# Mutating a minibinder against an Acidobacteriota nucleotidyltransferase

The target was a nucleotidyltransferase from unclassified Acidobacteriota.

Target sequence: MTTLPEEVLAALQFHIARASLGPSSMRGAGSTGVVGAGRTFLGDLDLGRFSTSNERRFQMELDRATDGLLRAFPRGARHWGLARKGLNIFLRECLYTVYVRDAHNLAVAEELFEIPLDSLTGQALYEASKRSLPRWRTVRGLERSVSDAFQRVAAQVASERGVARVHLDAVWWGKRTSGRD

Starting binder: KKVEFLEWAELFEMFPDDEPVSGQSFELIVLYFFENDKSKDGSLTEEEFRNLIKSVPKEHRRILRRVFKEAFK

All structures and binding outcomes here were computed, and none was measured experimentally.

## Around the target's Thr97 to Tyr99

Taken as a pair, the binder mutations Ala9→Ser + Glu27→Gln were predicted to disfavor binding strongly, so the starting design remained the template. Position 9 only grazed target Ala11 either way. Glu27, on helix 2, had packed against target Leu12, Thr97, Val98 and Tyr99 and hydrogen-bonded to the backbone of the last two. Gln27 lost both interactions with Val98, although binder Gly23 gained a backbone hydrogen bond to target Glu93. A carboxylate probably suits those backbone groups better than an amide does, but Ser9 may have shared the blame.

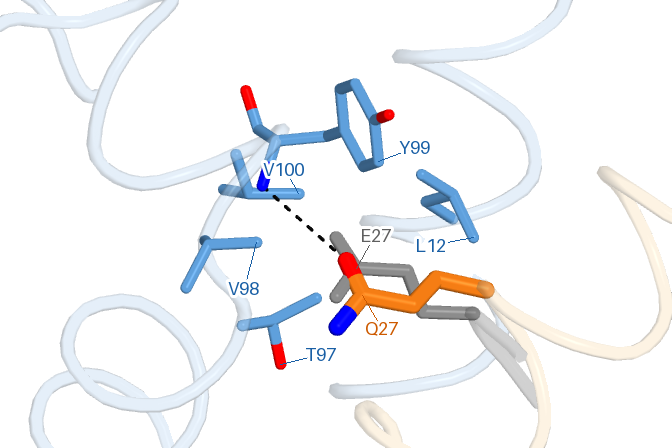
Glu27→Gln beside target Leu12 and Thr97 to Val100, with the old side chain gray, the new one orange and target residues blue. Throughout, dashed lines are the polar contacts of just the one model drawn; only those that persist from model to model count as bonds in the text.

With Ala9→Leu + Glu27→Asp, the predicted affinity fell steeply, and the pair was dropped. The mutant could not be placed reliably on the target, leaving no new contacts to read. Asp keeps the charge but is one carbon shorter, so it may have fallen short of the target backbone. The bulkier Leu9 could also have interfered.

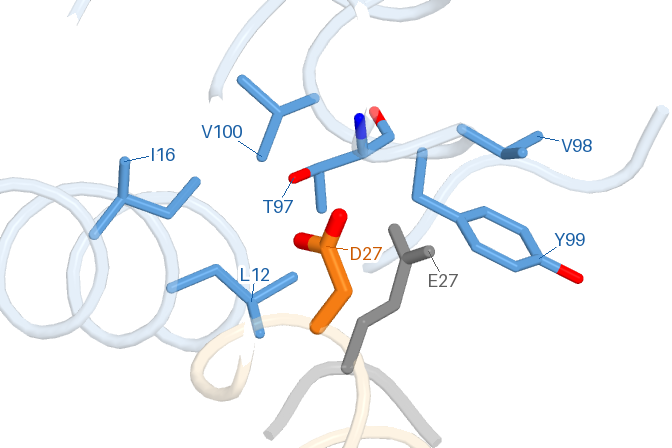
Glu27→Asp laid onto the template's pose, near target Leu12, Ile16 and Thr97 to Val100.

## The face along the target's Glu7 to Arg18, and its neighbors

When Leu6→Ile was introduced, modelled binding stayed about the same, and the template kept its leucine. Both isomers packed against target Glu7 from helix 1, so this contact seemed indifferent to where the side chain branched.

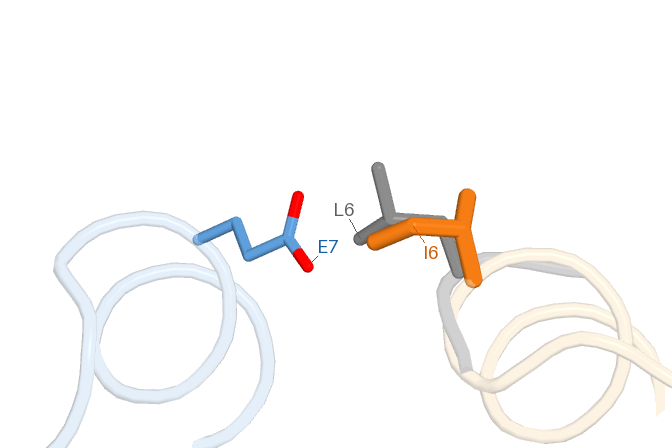
Leu6→Ile next to target Glu7.

Following Leu11→Ile + Gly23→Ala, the complex showed improved predicted binding, and this mutant became the template. Neither residue at position 11 held a steady target contact. Gly23 had only brushed several target residues, whereas Ala23 packed on target Ile16, and binder Gln24 gained a hydrogen bond to target Glu93. A methyl group could both fill a small gap and steady the start of helix 2, though Ile11 may have contributed through the fold.

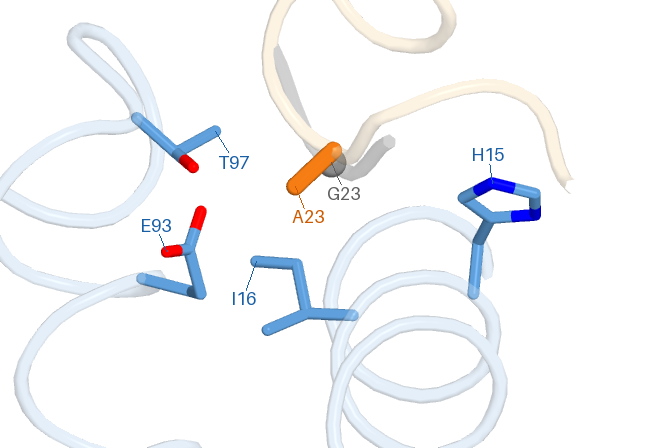
Gly23→Ala among target His15, Ile16, Glu93 and Thr97.

Engineering in Asp17→Tyr + Phe26→Leu was predicted to give the target a far looser partner, and both were discarded. No credible pose emerged. In the template, Asp17 formed salt bridges with target Arg18 and Arg39, while Phe26 packed on target Leu12 and His15. Tyrosine lacks the charge and leucine lacks the ring, so either loss could have been responsible.

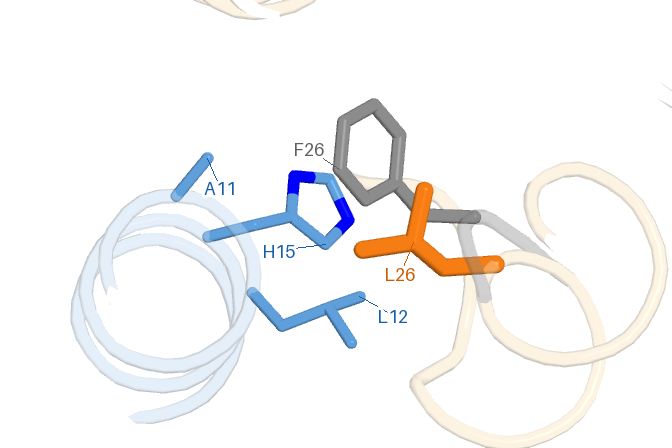
Phe26→Leu beside target Ala11, Leu12 and His15.

Taken together, Phe5→Leu + Glu13→Gln appeared strongly unfavorable for computed binding and left the template unchanged. Again the binding mode was uncertain. Phe5 had rested on target Val8 and Ala11. Glu13 had packed on target Phe14 and His15, hydrogen-bonded to His15, and engaged Arg18 through both a backbone hydrogen bond and a salt bridge. Neutral glutamine cannot make that salt bridge, a plausible cost, but one inseparable here from shrinking Phe5.

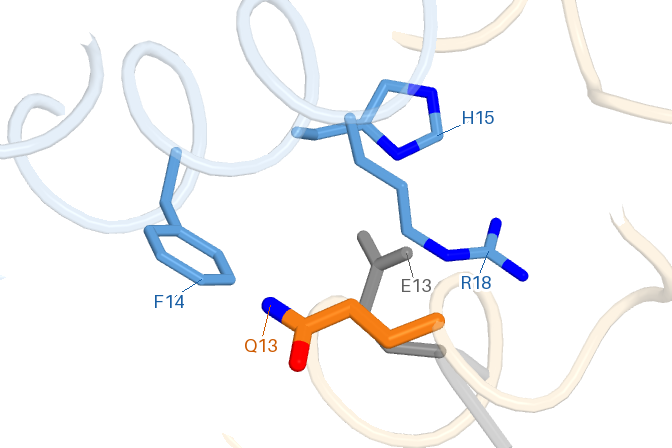
Glu13→Gln facing target Phe14, His15 and Arg18.

With Pro16→Ile + Phe26→Trp, the expected affinity dropped sharply, so neither was kept. Pro16 had barely reached target Arg18, whereas Ile16 packed on target His15, and Trp26 added target Ala11 to the contacts Phe26 had made. Elsewhere, however, binder Glu13 and Phe15 lost their backbone hydrogen bonds to target Arg18, and binder Val30 came off target Leu12. One or both larger side chains may have pushed neighboring segments out of position.

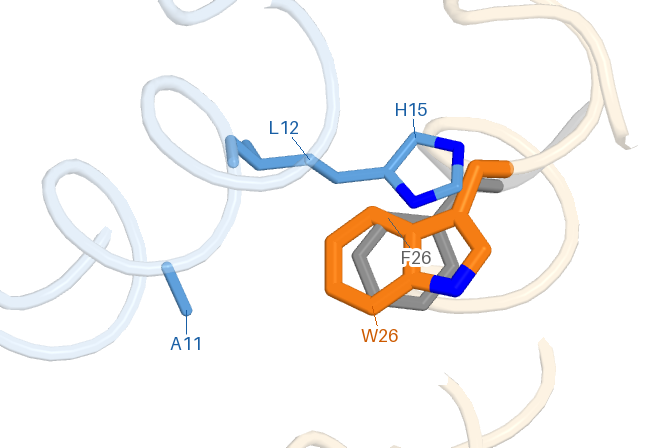
Phe26→Trp against target Ala11, Leu12 and His15.

Once Gln24→Ser was introduced, binding was predicted to weaken, and glutamine stayed in the template. Gln24 had hydrogen-bonded to target Glu93 and packed on target Tyr96, while Ser24 held no lasting contact. As the sole change, it suggested that polarity is insufficient here without the length to cross the gap.

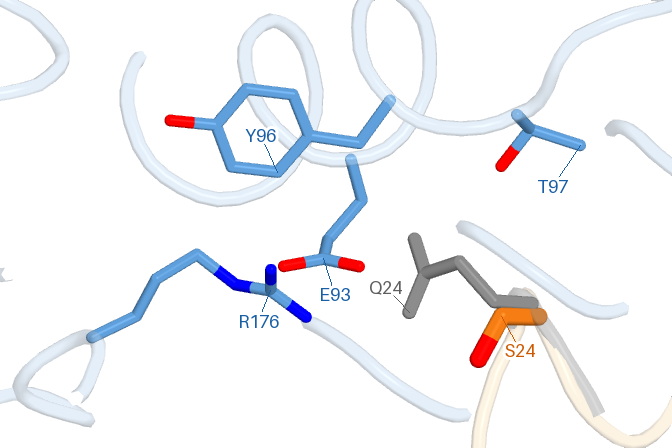
Gln24→Ser near target Glu93, Tyr96, Thr97 and Arg176.

## The rim of the interface and beyond

Following Ser39→Ala, the modelled complex showed essentially unchanged binding, and the mutation was set aside. Neither side chain at this binder loop position made steady contact with the target, so removing the hydroxyl had no obvious interaction to disturb.

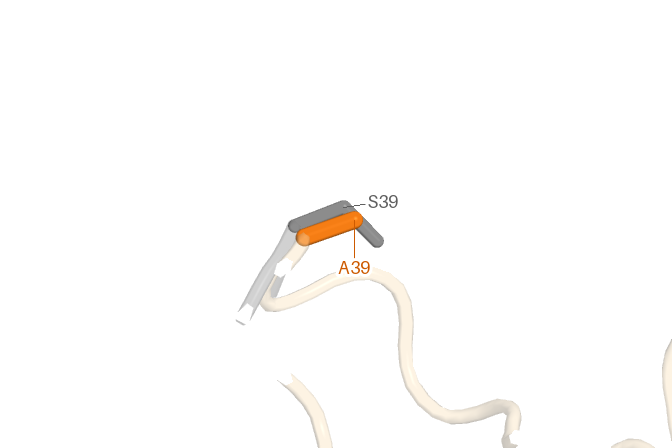
Ser39→Ala, with no target residue close enough to draw.

Engineering in Tyr32→Lys + Ser39→Ala gave the target a tighter predicted partner, which became the new template. Since Ala39 alone had been neutral, the gain probably came from Lys32 on helix 2, by itself or in combination. Neither position engaged the target steadily before or after, so the contacts did not explain the result.

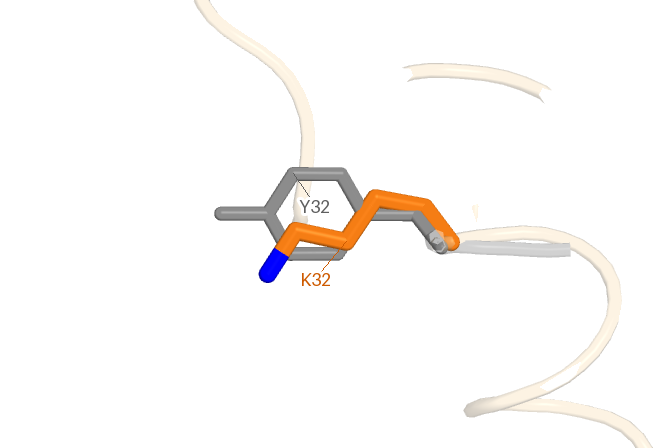
Tyr32→Lys, with no target residue near enough to show.

Taken on its own, Pro16→Ser was predicted to favor binding and was carried forward. In the template it replaced, Pro16 made a backbone hydrogen bond to target Arg18, whereas Ser16 only skimmed Arg18 and His15. Binder Phe15 also lost its backbone hydrogen bond to Arg18, and binder Pro20 left target Ala19, but binder Glu13 now packed on Arg18. A small residue without proline's ring may have let the end of helix 1 settle better, though the contacts gave only a partial explanation.

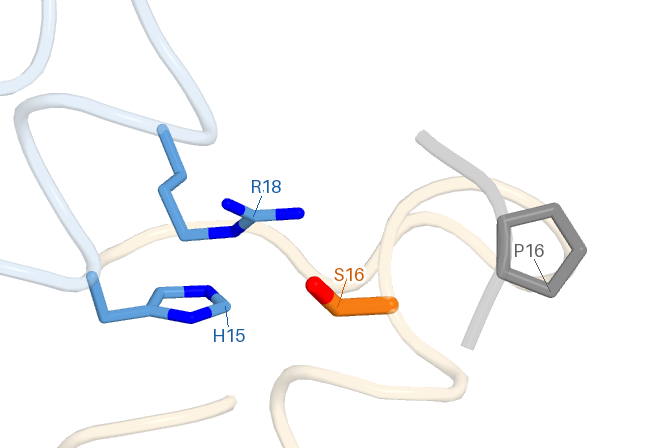
Pro16→Ser near target His15 and Arg18, with the old binder laid onto the new pose.

With Glu46→Lys + Phe68→Lys, the computed affinity stayed roughly where it was, and the pair was not adopted. These positions, on helices 3 and 4, had no steady target contact in either form. Binder Gln24 lost its packing on target Tyr96 with no evident net cost. Adding lysines away from the interface was therefore no general route to improvement.

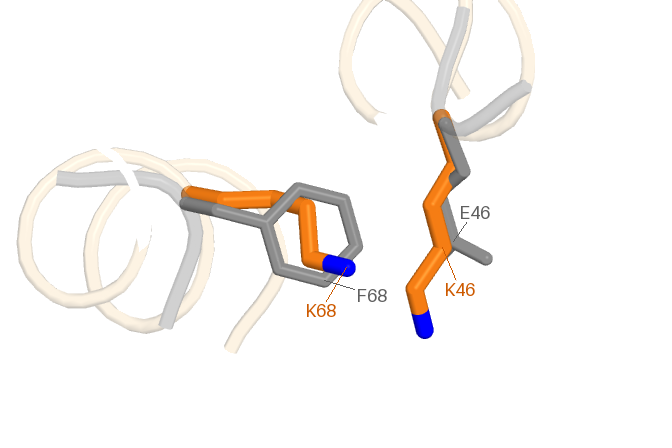
Glu46→Lys + Phe68→Lys, with no target residue within drawing range.

## Around the target's His15 and Ile16

When Val21→Ile + Phe26→Ser was introduced, predicted binding weakened greatly, and the template stood. The mutant had no dependable pose. Val21, in the loop before helix 2, had hydrogen-bonded to target His15 through its own backbone, which isoleucine could in principle still do. Ser26 removed the ring that packed on target Leu12 and His15, making it the likelier, though unproven, cause.

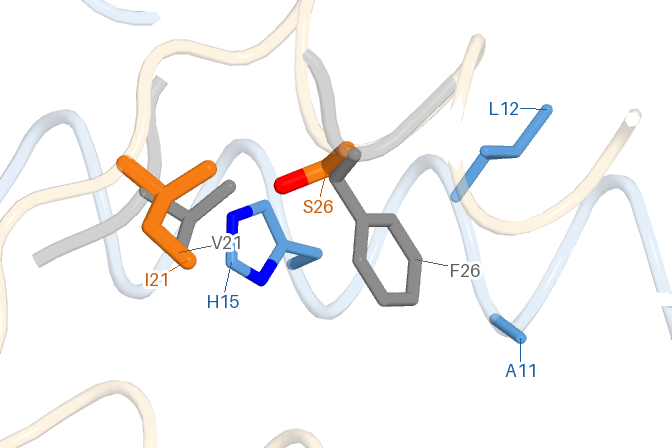
Val21→Ile + Phe26→Ser laid onto the template's pose, beside target Ala11, Leu12 and His15.

Following Ala23→Gln, the complex showed severely impaired computed binding, so alanine was retained. Ala23 had packed on target Ile16, while the glutamine mutant could not be positioned with confidence. The space between the proteins here was probably too tight for a long polar side chain.

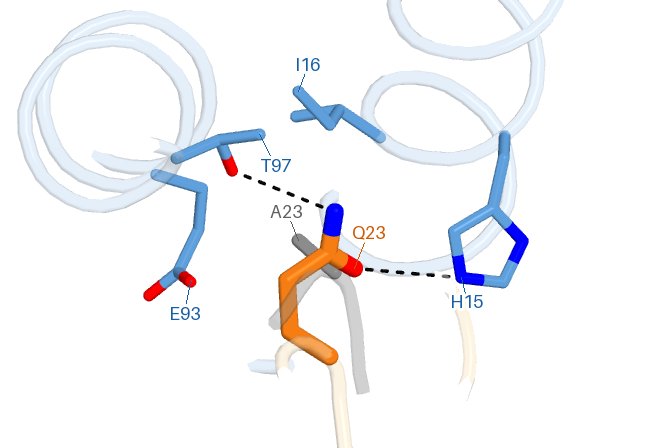
Ala23→Gln among target His15, Ile16, Glu93 and Thr97.

Engineering in Phe5→Tyr + Ala23→Pro was expected to leave the target with a much looser partner, and the pair was rejected. Tyr5 kept the packing on target Val8 and Ala11, and Pro23 touched target Ala19 and Glu93 as well as Ile16, so no lost contact accounted for the drop. The proline ring may have crowded the site, or the tyrosine hydroxyl may have sat poorly against a nonpolar patch.

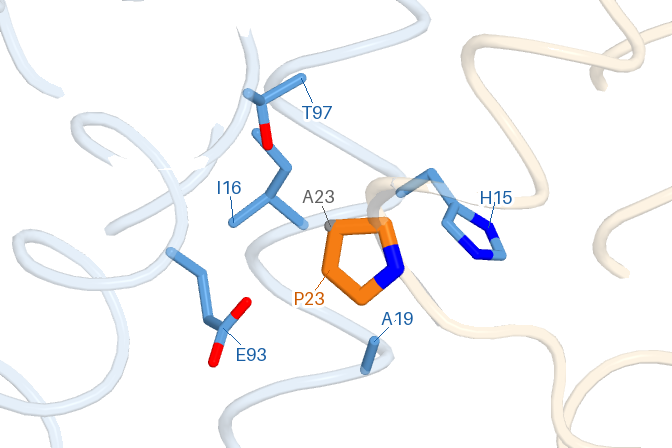
Ala23→Pro beside target His15, Ile16, Ala19, Glu93 and Thr97.

## The whole interface

The best design carried Leu11→Ile + Pro16→Ser + Gly23→Ala + Tyr32→Lys + Ser39→Ala. It was predicted to bind far better than the starting design, with a confidently modelled interface.

Final binder: KKVEFLEWAEIFEMFSDDEPVSAQSFELIVLKFFENDKAKDGSLTEEEFRNLIKSVPKEHRRILRRVFKEAFK

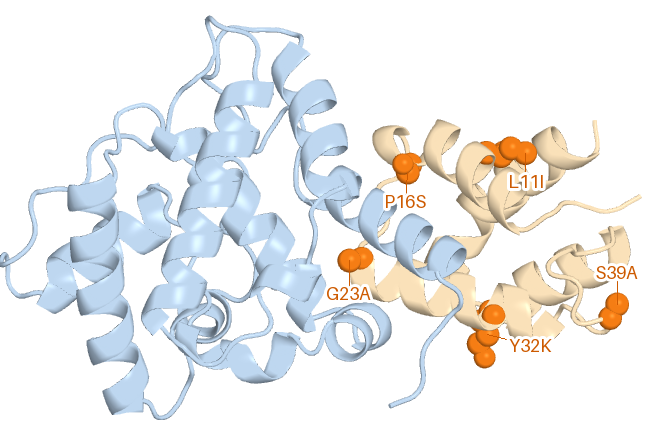
The final complex, with the target pale blue, the binder pale orange and the side chains that differ from the start as orange spheres.

The predictions favored a binder that covers the target's nonpolar patch and holds it with well-placed polar groups. Binder Phe5 and Phe34 lay on target Val8, Phe26 and Val30 on target Leu12, and Leu31 on target Tyr99. Binder Glu13 and Asp17 supplied negative charge to target Arg18, with Asp17 also reaching Arg39. Binder Glu27 bonded to the backbone of target Val98 and Tyr99, and the backbone of binder Val21 to target His15. Every mutant that altered Phe5, Glu13, Asp17, Phe26 or Glu27 fared much worse in the models, so these are best kept, although each was only changed alongside another residue.

Single mutations gave firmer guidance. The predictions preferred small alanine to glutamine at binder position 23, against target Ile16, and long glutamine to serine at 24, reaching target Glu93. They favored serine over proline at 16 and accepted leucine or isoleucine at 6. Lysine at 32 probably helped, for reasons the contacts did not reveal. On this evidence, the changes to avoid are removing or shortening the interface carboxylates, resizing the aromatic rings, trimming Gln24, and adding bulk at positions 16 and 23, even when it brings extra contacts.